The target was phosphoribosyl-ATP pyrophosphatase from Actinomycetota.

Target sequence: MTFEELYNLLEQKKLANPDESNSAMYLALGSSAIGKKVLEEAAESWMAAEFESKENTCAEIAQLLYWTALLAVSANISLEELQNEL

Starting minibinder: HSSPAEQIRLRLLLITAIPLLSLLIPDASADNQAEIEELIDIAERLYNEDEVSEEDVKRLVARVRALARRIKAENGEPIVTNPN

Nothing was measured experimentally; all structures and binding effects were computational predictions.

## Trial 1: position 79

The swap p.Ile79Arg replaced a residue in the binder's tail loop that rested against target Gln63. Given this swap, the model expected essentially unaltered binding. Arginine only grazed Gln63, suggesting that the isoleucine contact had mattered little. The starting design remained the running best.

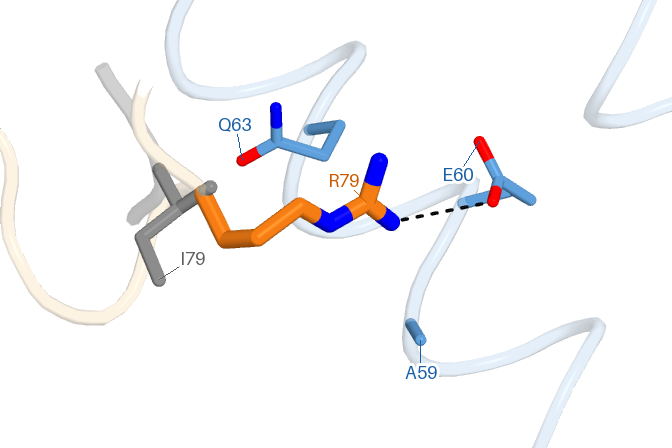
The p.Ile79Arg swap beside target Ala59, Glu60 and Gln63, with the old side chain gray, the new orange and target residues blue. The close-ups each come from a single predicted structure, whose polar contacts are dashed; the text counts only contacts that most of the models share.

## Trial 2: positions 78 and 80

Before p.Pro78Glu + p.Val80Leu, the tail proline touched target Asn22, Tyr66 and Trp67, the valine touched target Ala62, and both backbones hydrogen-bonded to target Gln63. The predicted outcome was no real change in affinity. Glutamate found no stable partner, but leucine took over Tyr66 and Trp67, perhaps compensating. Neither swap was kept.

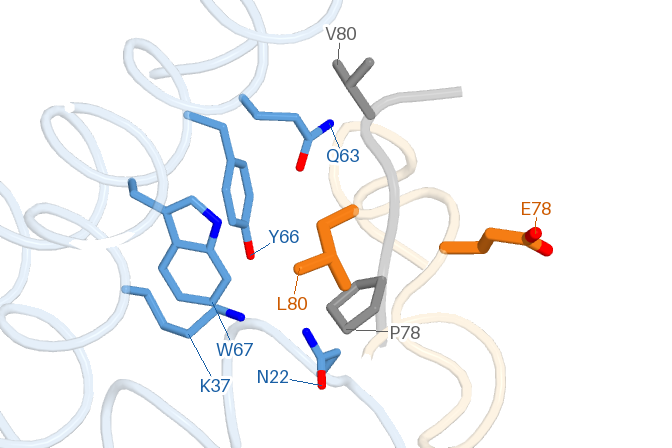
The p.Pro78Glu + p.Val80Leu pair near target Gln63, Tyr66 and Trp67, with the old binder overlaid on the new pose.

## Trial 3: position 12

Next came p.Leu12Ser, at a helix 1 leucine that scarcely reached target Trp46. Predicted affinity improved, making this the running best. Serine sat against Trp46, so the smaller side chain may have let the helix fit better against the bulky ring.

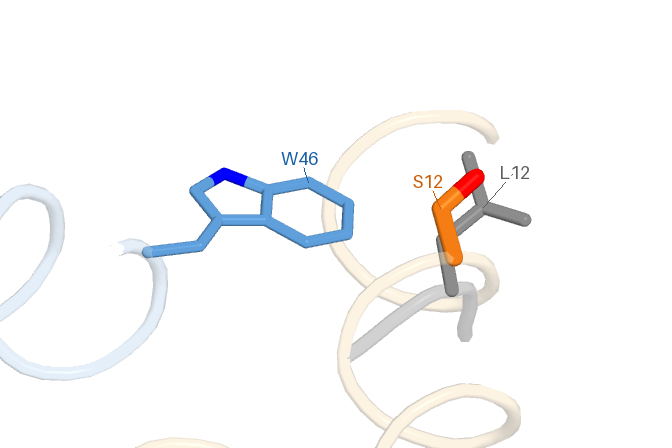
The p.Leu12Ser swap beside target Trp46.

## Trial 4: positions 9 and 20

In helix 1, p.Arg9Glu + p.Leu20Gln replaced an arginine salt-bridged to target Glu50 and a leucine nestled among target Glu40, Ala43, Glu44 and Met47. What the pair did was sharply reduce modelled binding, and it was dropped. Glutamate faced the like charge of Glu50, while glutamine hydrogen-bonded to Glu44 but left Met47. Repulsion, poorer nonpolar packing or both could have been responsible.

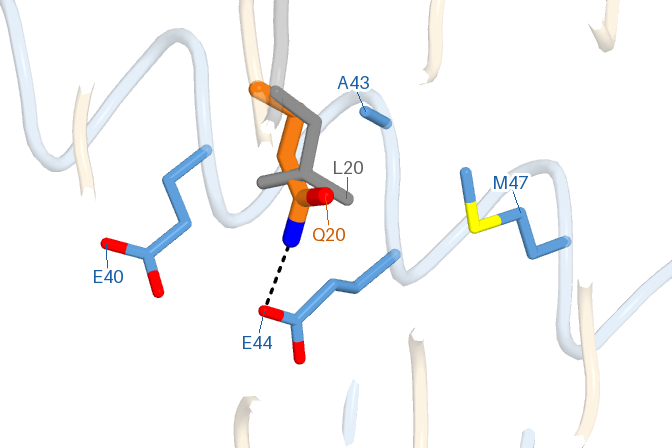
The p.Leu20Gln swap among target Glu40, Ala43, Glu44 and Met47.

## Trial 5: positions 16 and 82

The pair p.Thr16Val + p.Asn82Glu changed a helix 1 threonine lying against target Ala43 and Trp46, and a tail asparagine without a stable partner. The model expected similar binding, so neither was kept. Valine, shaped like threonine, held the same contacts. Glutamate skimmed the target around Asn22, while binder Gly76 and Pro78 lost hold of that residue.

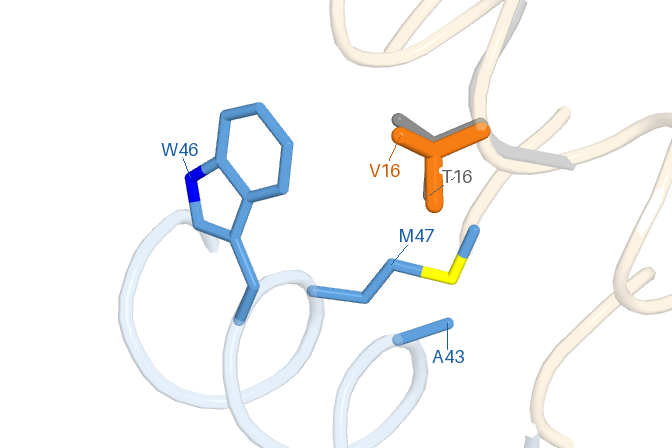
The p.Thr16Val swap beside target Ala43, Trp46 and Met47.

## Trial 6: positions 79 and 81

In the tail, p.Ile79Gly + p.Thr81Ser trimmed the isoleucine against target Gln63 and a threonine with no lasting contact. The prediction was about equal affinity, and the running best stood. Both new residues only brushed the target, and binder Pro78 and Pro83 shed some contacts, suggesting that the tail tolerated some loosening.

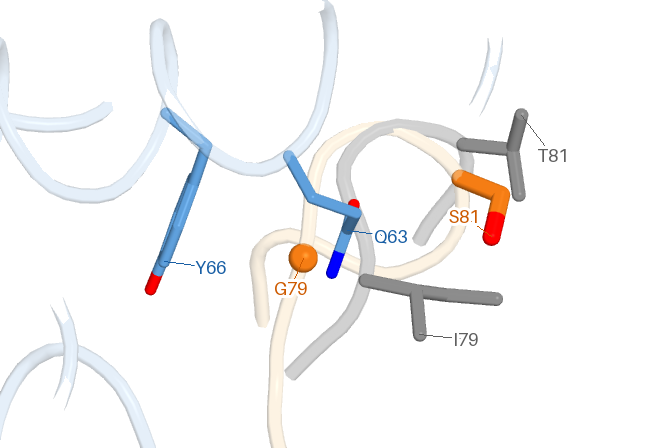
The p.Ile79Gly + p.Thr81Ser pair near target Gln63 and Tyr66.

## Trial 7: positions 23 and 83

Before p.Leu23Lys + p.Pro83Thr, the helix 1 leucine touched target Lys36, Leu39 and Glu40. The tail proline touched target Leu6, Leu9 and Tyr66, and its backbone hydrogen-bonded to target Ser23. Computed affinity worsened greatly, and the pair was dropped. Lysine retained only Lys36, and threonine lost Leu6 and Ser23. Thinner nonpolar packing at either site was a plausible cause.

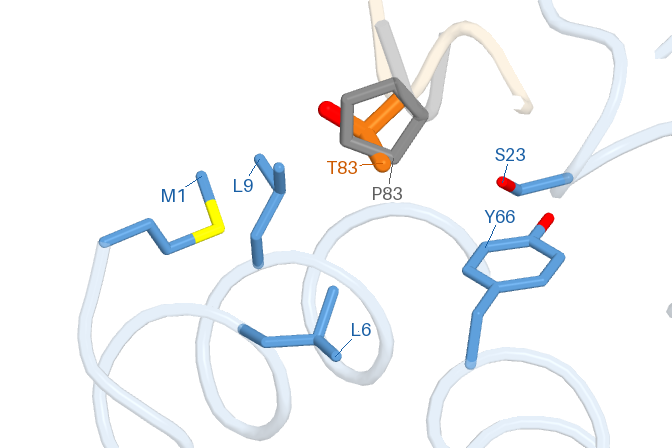
The p.Pro83Thr swap near target Leu6, Leu9, Ser23 and Tyr66.

## Trial 8: positions 13 and 58

The pair p.Leu13Ala + p.Lys58Arg altered a helix 1 leucine against target Trp46, Glu50 and Phe51, and a helix 3 lysine also touching Phe51. This basically left predicted binding as it was, and neither was kept. Alanine reached only Phe51, but arginine added a hydrogen bond to that residue's backbone and binder Thr16 met target Met47, possibly offsetting the loss.

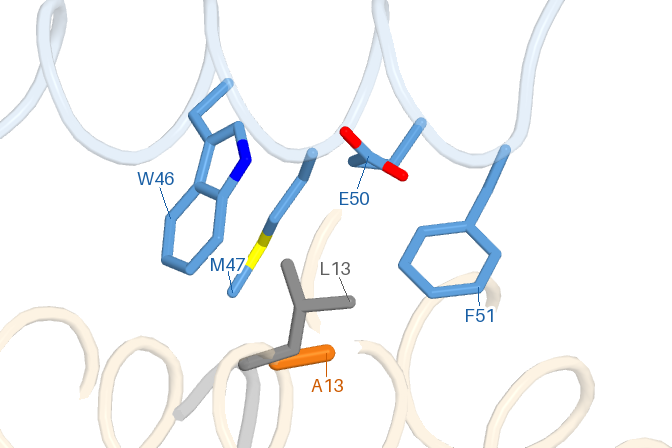
The p.Leu13Ala swap beside target Trp46, Met47, Glu50 and Phe51.

## Trial 9: positions 61 and 79

With p.Val61Ile + p.Ile79Arg, a helix 3 valine against target Met47 and Phe51 changed alongside the tail isoleucine against target Gln63. The model expected much the same binding, and the running best stayed. Both replacements kept the old partners, so the added bulk apparently offered little.

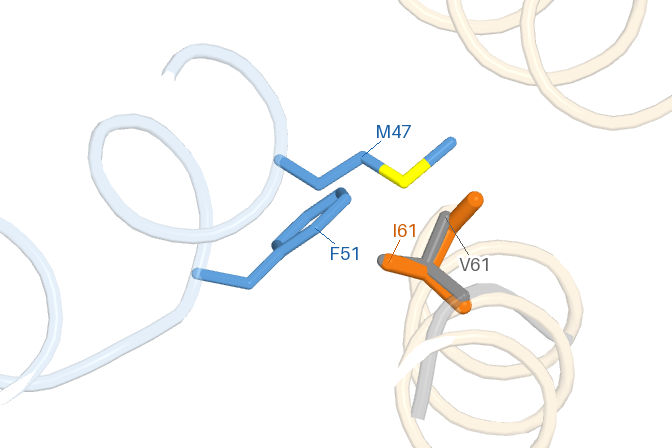
The p.Val61Ile swap beside target Met47 and Phe51.

## Trial 10: positions 27 and 84

Before p.Asp27Ile + p.Asn84Val, the helix 1 aspartate formed a salt bridge with target Lys36, close to acidic target Glu40. The terminal asparagine touched target Ser21 and hydrogen-bonded to target Lys13, Glu20 and Asn22. The predicted outcome was a large loss of affinity, and both were discarded. Isoleucine had no stable partner, and binder Leu23 lost its backbone bond to Lys36. Valine engaged only target Leu9 and Lys13. Lost polar anchoring at either site could have explained the decline.

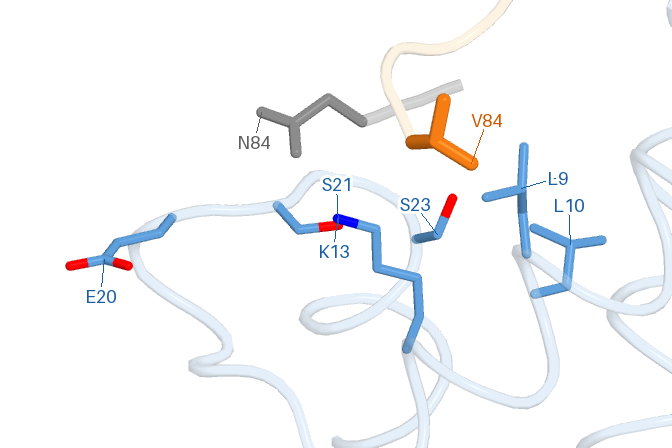
The p.Asn84Val swap near target Leu9, Lys13, Glu20 and Ser21.

## Trial 11: positions 23 and 24

In helix 1, p.Leu23Val + p.Leu24Ile replaced the leucine against target Lys36, Leu39 and Glu40, and a neighbor that hardly met Glu40. Predicted affinity fell steeply, and neither was kept. Isoleucine settled against Glu40, but valine touched only Lys36, without the backbone bond, and binder Asp27 lost its salt bridge. Adjacent beta-branched residues, which suit helices less well, may have disturbed this segment.

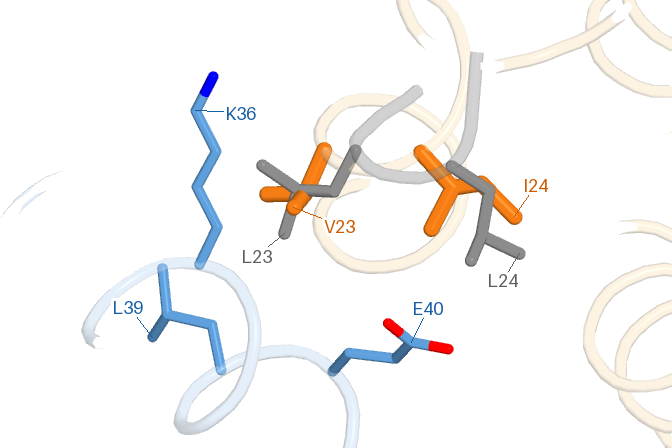
The p.Leu23Val + p.Leu24Ile pair beside target Lys36, Leu39 and Glu40.

## Trial 12: positions 16 and 83

The pair p.Thr16Val + p.Pro83Leu revisited the threonine against target Ala43 and Trp46, and the proline against target Leu6, Leu9 and Tyr66. Together they boosted modelled binding, giving a new running best. Valine kept its partners, while leucine held Leu9 and Tyr66 but lost the bond to target Ser23. Binder Val80 picked up Leu6. Greasier side chains probably suited these nonpolar patches, though neither swap was tested alone.

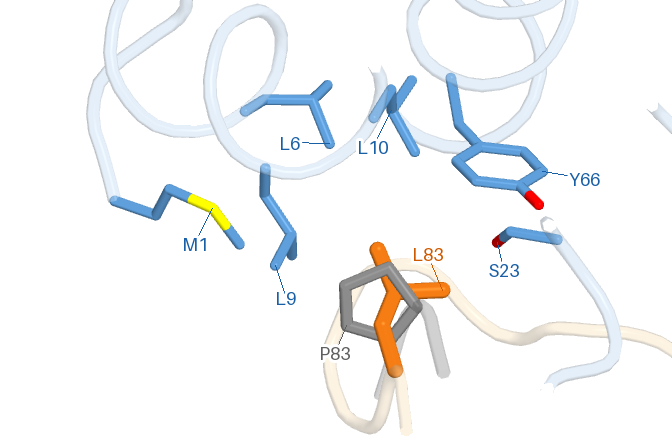
The p.Pro83Leu swap near target Leu6, Leu9, Ser23 and Tyr66.

## Trial 13: positions 19 and 79

In p.Pro19Ile + p.Ile79Gly, the helix 1 proline had no lasting target contact and the tail isoleucine by now only grazed target Gln63. Given both swaps, the model expected improved binding, and this became the running best. Neither new residue made firm contact, but binder Leu83 reached target Met1 and Leu6, and binder Asn84 regained a backbone bond to target Asn22. Other contacts disappeared, leaving the cause unclear. Removing proline may have steadied the helix, or glycine may have let the tail settle, although it brought no gain in trial 6.

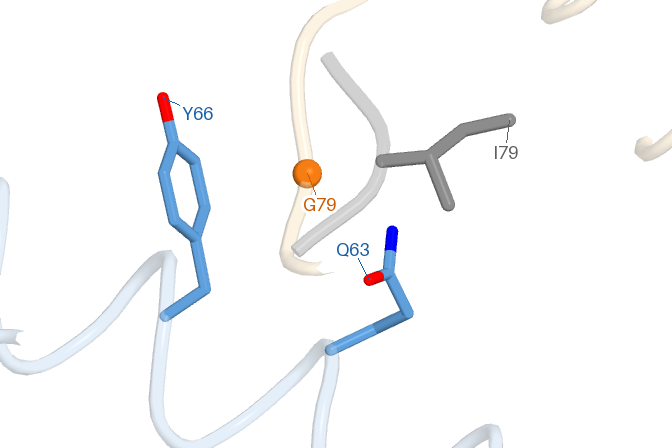
The p.Ile79Gly swap near target Gln63 and Tyr66.

## Trial 14: position 23

This time p.Leu23Lys came alone, replacing the leucine against target Lys36, Leu39 and Glu40. The prediction was a loss of affinity, and the swap was dropped. Lysine kept Lys36 and Glu40 but missed Leu39, as had the replacements in trials 7 and 11. That pointed to a need for nonpolar reach here.

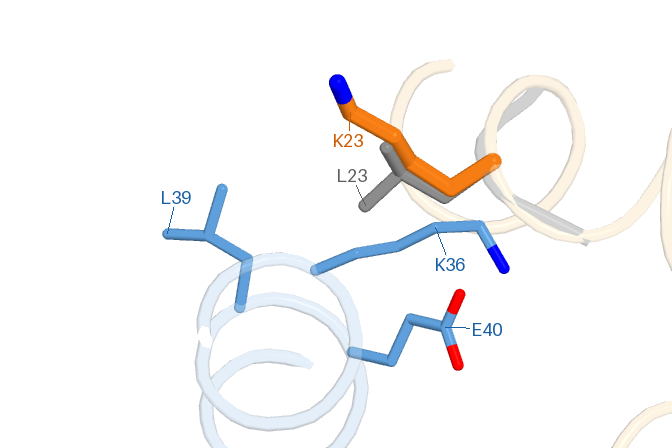
The p.Leu23Lys swap beside target Lys36, Leu39 and Glu40.

## Trial 15: positions 72 and 82

The pair p.Lys72Arg + p.Asn82Glu changed a helix 3 lysine salt-bridged to target Glu41, Glu44 and Glu60, and the unengaged tail asparagine. Computed affinity was roughly maintained, and neither was kept. Arginine lost Glu60, while glutamate hydrogen-bonded to the backbone of target Asn22. Retaining a positive charge probably satisfied the acidic cluster.

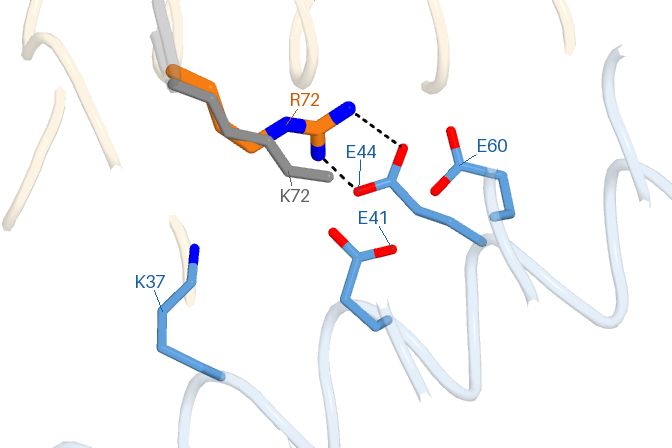
The p.Lys72Arg swap near target Glu41, Glu44 and Glu60.

## Trial 16: position 82

Alone, p.Asn82Glu replaced that same unengaged asparagine. It left predicted binding about as it was and was not kept. Glutamate hydrogen-bonded to target Ser21, Asn22 and Ser23, while binder Leu83 traded target Met1 and Leu6 for target Leu10. The new bonds may merely have balanced lost packing and lost bonds to water.

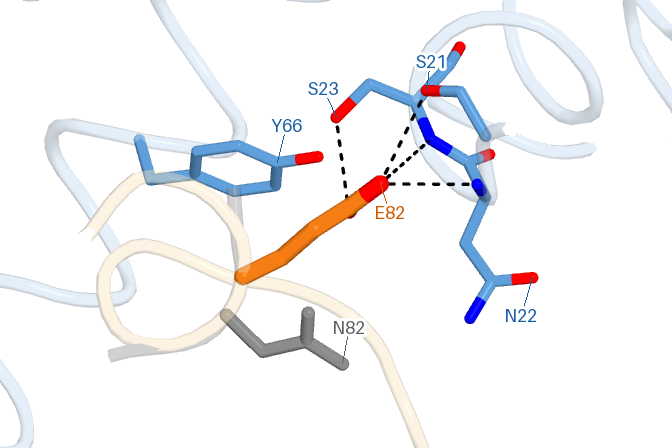
The p.Asn82Glu swap beside target Ser21, Asn22 and Ser23.

## Trial 17: position 13

The swap p.Leu13Lys replaced the helix 1 leucine against target Trp46, Glu50 and Phe51. The model expected diminished binding, so the running best stood. Lysine gained a salt bridge to Glu50 but lost Trp46. Alanine had also lost Trp46 in the neutral trial 8, so the cost may have come from placing a charge in an aromatic patch, or from lacking that trial's second swap.

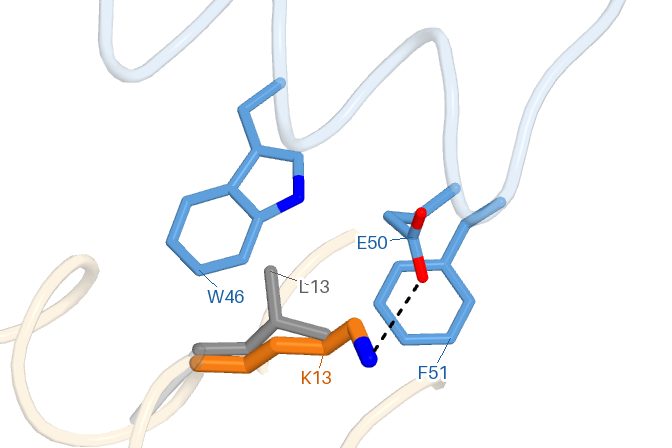
The p.Leu13Lys swap beside target Trp46, Glu50 and Phe51.

## The resulting design

The overall best came from trial 13 and carried p.Leu12Ser + p.Thr16Val + p.Pro19Ile + p.Ile79Gly + p.Pro83Leu. It was predicted to bind far better than the start, with a confidently modelled interface.

Final sequence: HSSPAEQIRLRSLLIVAIILLSLLIPDASADNQAEIEELIDIAERLYNEDEVSEEDVKRLVARVRALARRIKAENGEPGVTNLN

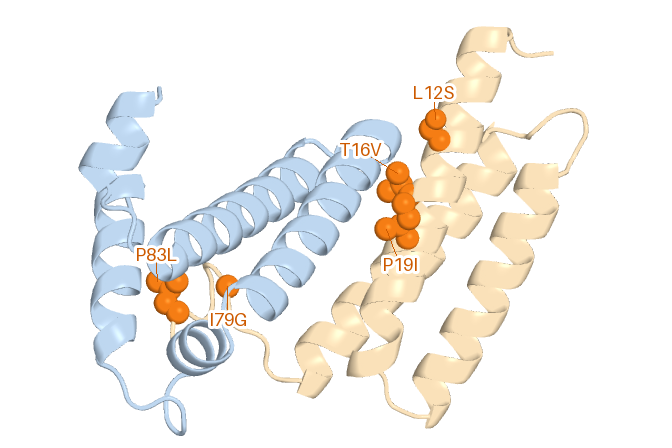
The final complex, with the target pale blue, the binder pale orange and side chains that differ from the start as orange spheres.

The predictions favored a nonpolar binder face, with Leu13, Val16, Leu20, Val57 and Val61 covering target Ala43, Trp46, Met47 and Phe51, and binder Leu23 reaching target Leu39. Complementary charges surrounded it: binder Arg9 met target Glu50, binder Asp27 met target Lys36, and binder Arg65 (never varied) and Lys72 met the acidic cluster around target Glu44. In the binder's tail, Pro78, Val80 and Leu83 supplied packing, and Asn84 supplied hydrogen bonds.

The model preferred a small serine to leucine at binder position 12, and favored a proline-free position 19 together with glycine at 79. It disfavored lysine at binder positions 13 and 23, and gave no reward for extra hydrogen bonds at 82. Judged only as pairs, the changes to avoid were charge reversal at 9 with a polar residue at 20, lysine at 23 with threonine at 83, beta-branched residues at 23 and 24, and nonpolar residues at 27 and 84.